# A helical minibinder for a Biomphalaria C-type lectin

A tryptophan, with its broad indole ring, marks this site on a C-type lectin domain-containing protein from the snail Biomphalaria. It belongs to a helical surface rich in aromatic and aliphatic side chains, bordered by more polar loops.

Target sequence: MKALVCTVCLLLLSIAHSQQINCSWALNNFRKAYFKASSCFNSTTYLLSKEDIFYYPSFGQAMCALAGGYLAEINTKQELDYVKNFVASQGSGFWAVMLGGTDEVQEGKWVNRYSGTPVVPFWYRTEPDDTIHQQNCQCMFKPYSWELGDIACVYNSKQDVGFLCEVESVN

Starting minibinder, 83 residues: DLKFIIKILKNFLKKNGTNDKEFMIFFLKRIIKALKSMKNPDGEDKELIKELEKLINELKDDDDDDDDDDDDDFKFFLKRKKD

Predicted starting complex, target first:
């Protein structure tokens, strides 16, 4: 069923010859160029950035938008468990992976950037550890077996921090 | 930053053997749609939207008199150099 949704997107290629076929192809090739993709999970595919991409929060959100989605917003325990296993399975050199949650607008109030919904507090132990103005972005931490924490939102160079997108299947 | 995004898109399109501005417009529109759908945009998100819309309009101007044929969509597309 999950792969069938992706197949339906390919079937739409037969309807629009030059431009929609090209656009579908471009999107799929862009995802392959810059991301490692999960299987479908509840009509969602997750995309983990490859290690050679420069990273910072506004860059990650824009890259996810180019891939047709947004920085991942974890709303259920089942989703958390799925993305933890997915990220762990990729064997990346990242020590952290950025997600869509932030408290930049109001300290201590964590909201999901894209949806505006409150972040579900699946924090690892005593995370977030907000020591005033330092760590306003949600992430997954490799040393915590990819459990959730907070990290500085700005990285100005290529680093061992990635980001995770979610894309919704078309149908 | 818009330059960063355009650099990534240009490198991607070049690696795939195309400078097709229809692909560039497709990707730029996806960024705009995503940014406009954000519930908590800041001032930089709003400014990026304005810059992206301006760029798309400039690309549409290049579509103008040649759009009836579209035989030029590969050769001049790079990012707003019209010489």
């Amino acid at each position: 069923m999950k792969a069938l949704v992706c197949t339906v997107c390919l079937l739409l290629l037969s309807i629009a010859h030059s431009q929609q076929i090209n656009c579908s192809w471009a999107l799929n090739n862009f995802r392959k160029a810059y991301f490692k993709a999960s299987s479908c999970f509840n009509s969602t595919t997750y995309l983990l950035s490859k290690e050679d991409i420069f990273y910072y929060p506004s860059f990650g959100q824009a890259m996810c938008a180019l891939a047709g989605g947004y920085l991942a917003e974890i709303n259920t325990k089942q989703e958390l468990d799925y993305v933890k296993n997915f990220v762990a399975s990729q064997g990346s050199g990242f020590w952290a992976v950025m997600l869509g949650g932030t408290d930049e607008v109001q300290e201590g109030k964590w909201v999901n950037r894209y949806s505006g919904t409150p972040v579900v507090p699946f924090w690892y132990r005593t995370e977030p550890d907000d020591t005033i103005h330092q760590q306003n972005c949600q992430c997954m931490f490799k040393p915590y077996s990819w459990e959730l924490g907070d990290i500085a939102c700005v990285y100005n160079s290529k680093q061992d921090v990635g980001f995770l997108c979610e894309v919704e299947s078309v149908n | 930053d818009l330059k960063f995004i355009i650099k990534i898109l240009k490198n991607f399109l070049k690696k795939n053997g195309t400078n097709d501005k229809e692909f560039m417009i497709f990707f730029l529109k996806r960024i705009i749609k995503a940014l406009k759908s954000m519930k908590n945009p800041d001032g930089e998100d709003k400014e990026l939207i304005k810059e992206l819309e301006k760029l798309i309009n400039e690309l549409k101007d290049d579509d103008d008199d040649d759009d009836d044929d579209d035989d030029d969509d590969f050769k001049f597309f790079l990012k707003r150099k019209k010489d």

Everything said here about structures, binding and outcomes comes from computational prediction, with nothing measured. Each candidate carries one or more swaps made in the best design so far and is ranked against it.

## The loop edge and the aromatic patch

The first candidate carries S37K, at the end of the binder's second helix, where serine rests against target Tyr114. It ranks about the same, and the starting design stays. Lysine also lies against Tyr114, which suggests that this contact makes few demands on side-chain size or charge.

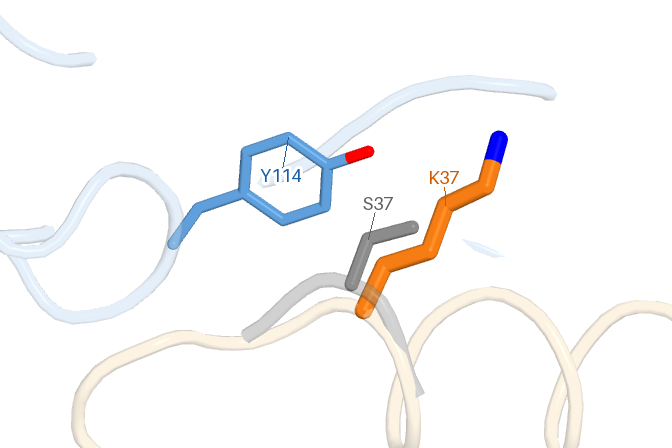
S37K beside target Tyr114, with the old side chain in gray, the new one in orange and target residues in blue. In every panel, a dashed line is a polar contact in that particular model; the text goes by what most predictions agree on, which may be fewer bonds.

The swap F27V replaces a second-helix phenylalanine that touches target Ala26, Phe30 and Leu66. The candidate ranks lower and is dropped. It cannot be placed reliably on the target, so its contacts are unknown. Valine may be too short for this hydrophobic patch, and its branched beta carbon suits helices poorly.

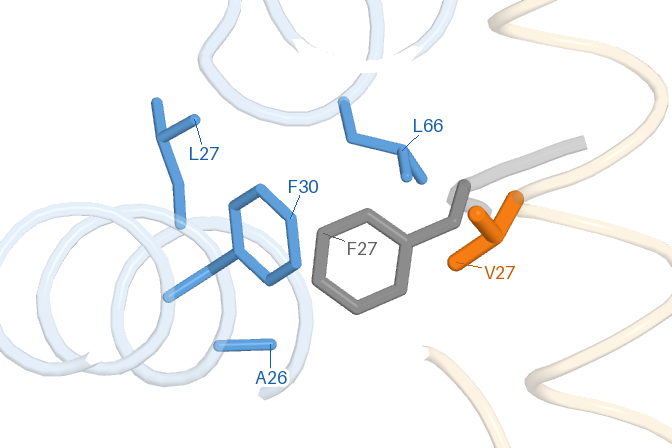
F27V with target Ala26, Leu27, Phe30 and Leu66.

In the binder's first helix, F12Y adds a hydroxyl to a ring lodged among target Asn29, Phe30, Ala33 and Tyr34. A lower rank follows, and phenylalanine stays. The predicted arrangement is uncertain, but the hydroxyl may lack room or a hydrogen-bond partner in this largely nonpolar niche.

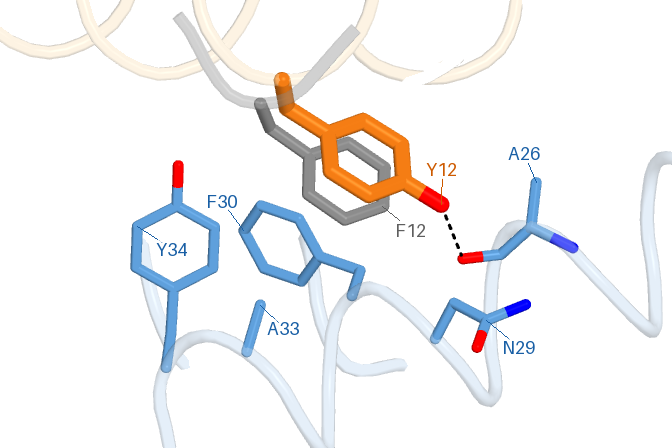
F12Y amid target Asn29, Phe30, Ala33 and Tyr34.

F12I exchanges the same ring, held by the same neighbors, for an aliphatic side chain. This candidate ranks lower and is set aside. The binder shifts, its Ile12 reaches only target Phe30, and its second helix loses contacts with target Leu27, Phe30 and Ala65. Hydrophobicity alone seems insufficient, since the ring's shape may help seat the whole binder.

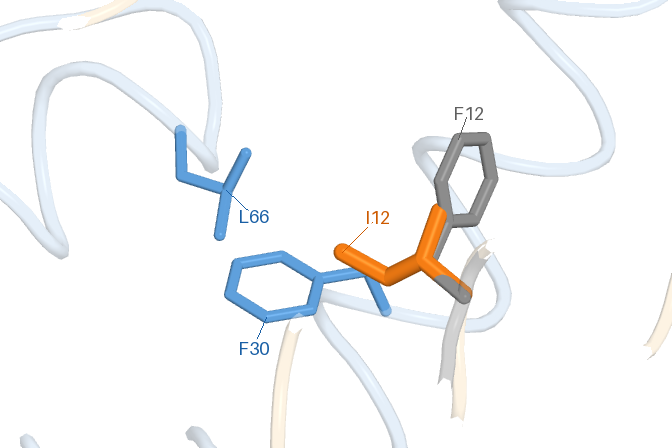
F12I near target Phe30 and Leu66, with the old binder laid onto the new pose.

With F27I, isoleucine takes over from the binder ring that meets target Ala26, Phe30 and Leu66. The result ranks far lower and is discarded. No dependable placement emerges. Isoleucine is larger than valine yet offers no rescue, pointing to their shared beta branching as a possible cause.

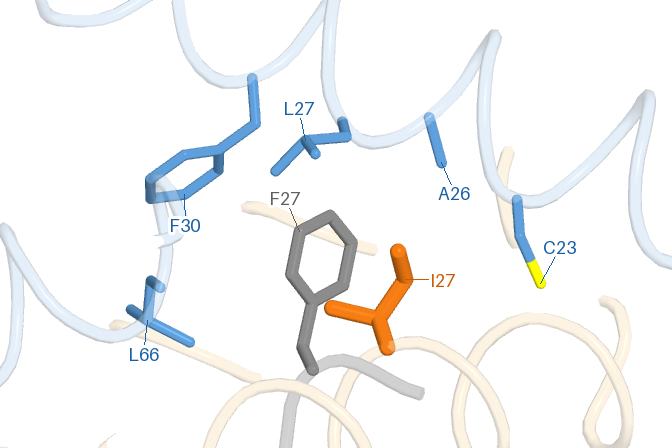
F27I laid onto the earlier design's pose, near target Ala26, Leu27, Phe30 and Leu66.

The next candidate pairs F12L, in the niche beside target Phe30 and Tyr34, with E22N, at a second-helix glutamate that has no consistent target partner. It ranks lower, so neither swap is kept. Its position on the target is unresolved. The swaps cannot be separated, although losing the ring fits the earlier results at binder position 12.

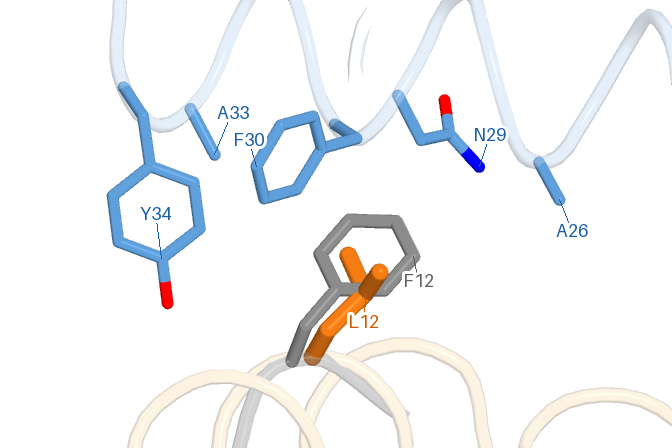
F12L among target Asn29, Phe30, Ala33 and Tyr34.

## The second helix and the target's loops

A34G removes a methyl group that lies against target Ala65 from the binder's second helix. The candidate ranks higher and becomes the best design so far. Gly34 only grazes target Ala65 and Tyr114, while binder Ile31 gains target Ala62. Binder Phe4, Phe12 and Phe23 lose touch with target Phe54, Ala33 and Ala26, respectively. Removing the methyl may let the helix settle differently, but the contacts do not clearly explain the gain.

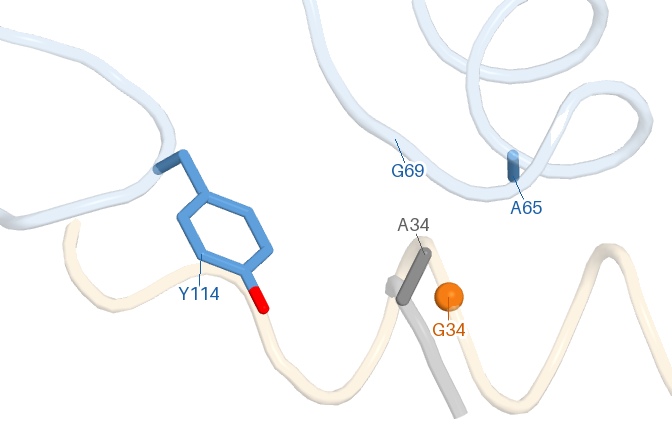
A34G opposite target Ala65, Gly69 and Tyr114.

One helical turn away, I31E puts a carboxylate where isoleucine contacts target Ala62 and Leu66. The rank is essentially unchanged, and isoleucine is retained. Glu31 still touches Leu66, perhaps through its methylene groups. Binder Ile5, Phe12 and Phe23 pick up target Leu66, Ala33 and Ala26, respectively, while binder Asn16 leaves target Trp25. These adjustments may offset one another.

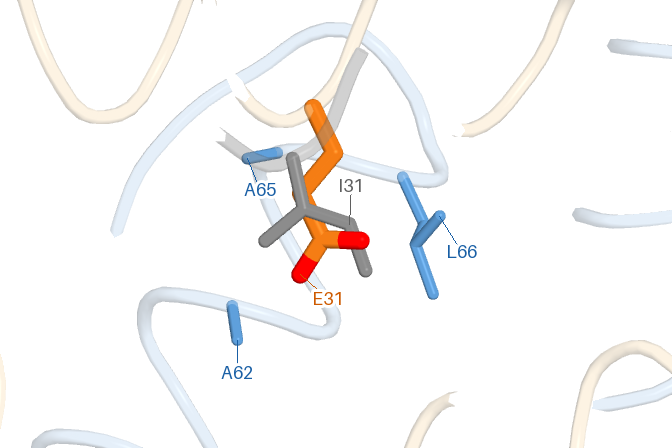
I31E facing target Ala62, Ala65 and Leu66.

In the loop after the second helix, M38A trims a methionine that spans target Gln61, Arg113 and Tyr114. This candidate ranks about level and is not adopted. Ala38 keeps only Tyr114, while binder Asp1 forms a hydrogen bond to target Ser58 and binder Arg30 meets target Ala65. Methionine's reach appears dispensable, or else compensated.

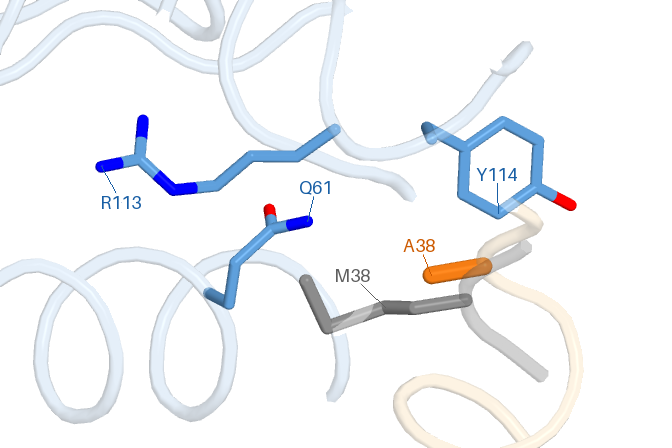
M38A beside target Gln61, Arg113 and Tyr114.

D45E lengthens an acidic side chain in the binder's third helix that forms a salt bridge with target Arg113. The ranking hardly moves, and aspartate remains. Glutamate preserves the bridge and also leans on target Ser58. Arginine's flexibility probably accommodates either length.

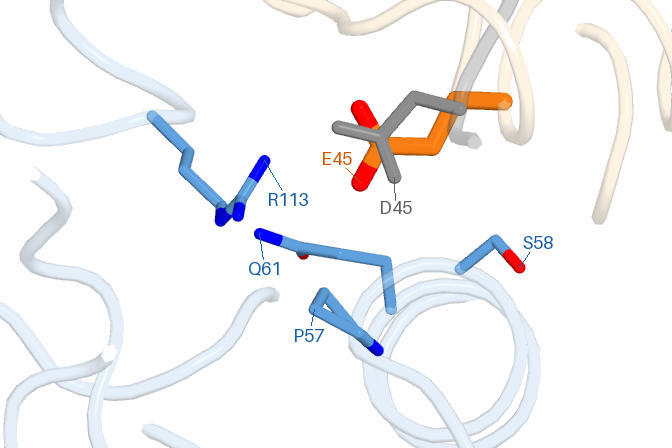
D45E with target Pro57, Ser58, Gln61 and Arg113.

## Along the first helix

The swap N16V changes the asparagine lying against target Trp25. It ranks higher and joins A34G in the best design so far. Valine keeps the contact, and its nonpolar surface plausibly suits the indole better than an amide does. New hydrogen bonds may also contribute, linking binder Phe12 to target Tyr34 through the backbone and binder Asp45 to target Ser58.

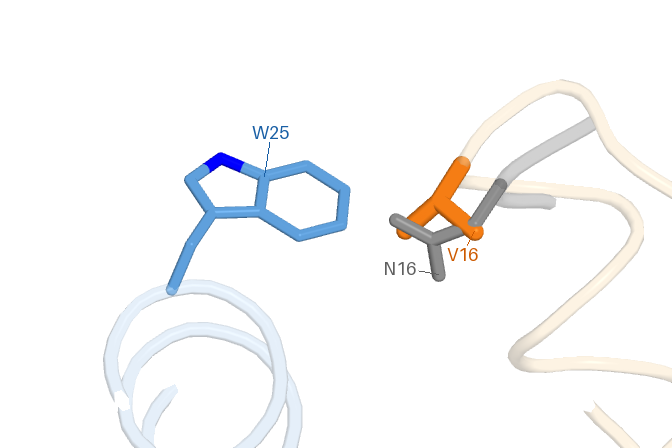
N16V against target Trp25.

I8P introduces proline where isoleucine contacts target Phe30, Tyr34, Phe59 and Met63 and makes a backbone hydrogen bond to Tyr34. The candidate ranks much the same and is not carried forward. Proline retains only the hydrogen bond, and backbone bonds from binder Phe12 to target Tyr34 and binder Lys39 to target Arg113 disappear. Other residues may make up the loss, as binder Ile5, Leu9 and Phe26 gain target Met63, Phe30 and Leu27, respectively.

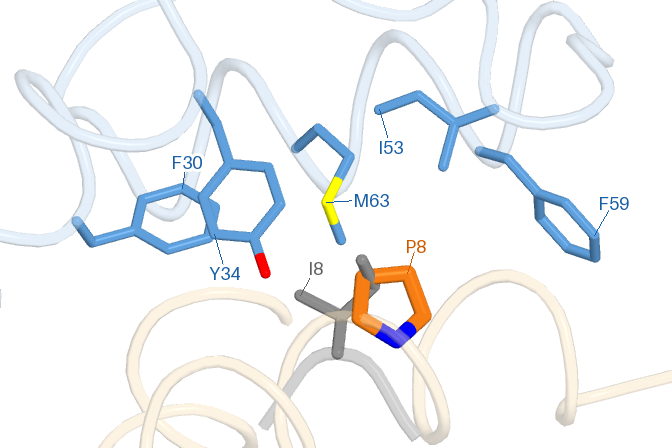
I8P near target Phe30, Tyr34, Phe59 and Met63.

## Around target Leu66 and Phe30

R30F places a ring in the second helix where arginine skims target Leu27, Ala65, Leu66 and Gly68. No clear change in rank results, so arginine stays. The new phenylalanine settles against Leu66, but binder Phe26 loses target Cys23. Extra hydrophobic bulk here seems to trade one contact for another.

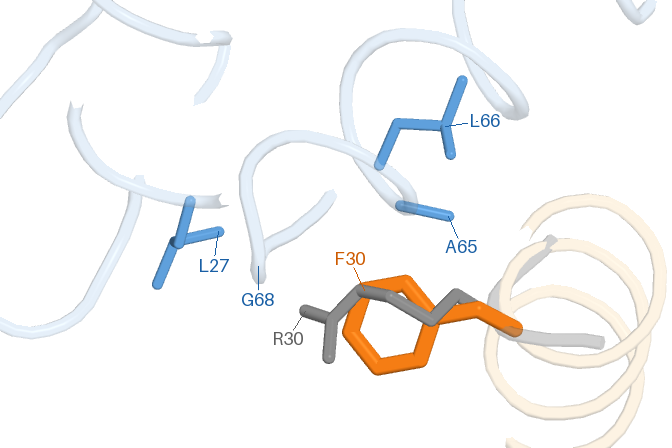
R30F alongside target Leu27, Ala65, Leu66 and Gly68.

Another candidate combines F27L and R30Q. At this stage binder Phe27 contacts target Ala26 and Leu66, while Arg30 brushes the nearby surface. The pair ranks higher, and both swaps are kept. Leu27 of the binder holds target Leu66, Gln30 lightly touches target Ala65 and Leu66, and binder Phe23 regains target Ala26. Leucine branches farther from the backbone than valine or isoleucine, so it may supply hydrophobic contact while favoring the helix. Neither swap is tested alone, so the credit cannot be assigned.

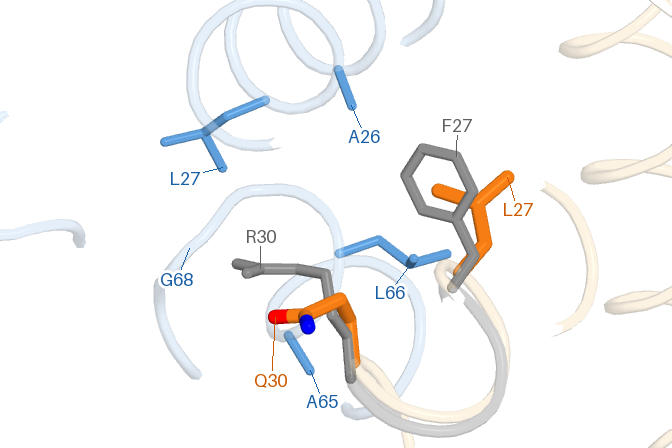
F27L and R30Q with target Ala26, Leu27, Ala65, Leu66 and Gly68.

F12K and L48Y are made together. Binder Phe12 sits against target Asn29, Phe30 and Tyr34, with a backbone hydrogen bond to Tyr34, and third-helix Leu48 touches target Ser58. The candidate ranks far lower and is rejected. The prediction yields no trustworthy arrangement. Putting a charge in the aromatic niche is a likely cause, though the bulkier tyrosine may contribute.

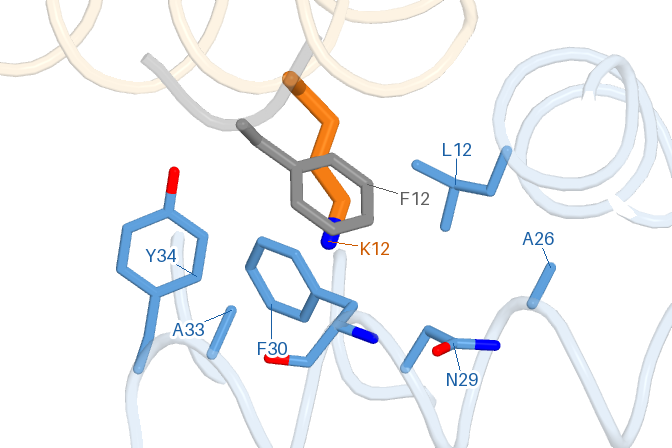
F12K among target Asn29, Phe30, Ala33 and Tyr34.

## The whole interface

The best design overall carries N16V, F27L, R30Q and A34G. It ranks far higher than the starting design, and its interface is predicted with confidence.

Final sequence: DLKFIIKILKNFLKKVGTNDKEFMIFLLKQIIKGLKSMKNPDGEDKELIKELEKLINELKDDDDDDDDDDDDDFKFFLKRKKD

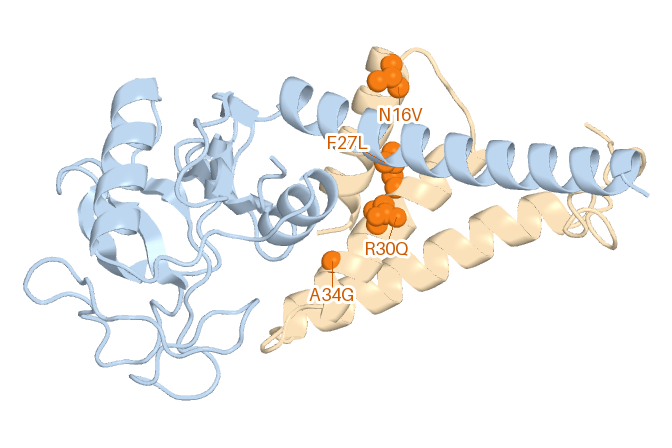
The final complex, with the target in pale blue, the binder in pale orange and side chains that differ from the start as orange spheres.

The predictions favor a hydrophobic helical face, with phenylalanine at binder position 12 against target Asn29, Phe30 and Tyr34. They prefer nonpolar valine to asparagine at binder position 16, beside target Trp25, and glycine to alanine at 34, opposite target Ala65. Binder position 27 suits a sizable hydrophobic side chain without beta branching against target Leu66, with leucine faring best in the company of glutamine at 30.

Along the target's loops, the modelled interface adds polar links: backbone hydrogen bonds from binder Lys39 and Asn40 to the stretch containing target Arg113 and Tyr114, a salt bridge from binder Asp42 to Arg113, and hydrogen bonds from binder Glu44 and Asp45 to target Ser58. Binder positions 8, 31, 37, 38 and 45 tolerate the swaps tried without benefiting. What the predictions disfavor is valine or isoleucine at binder position 27, and every tested design that gives up Phe12.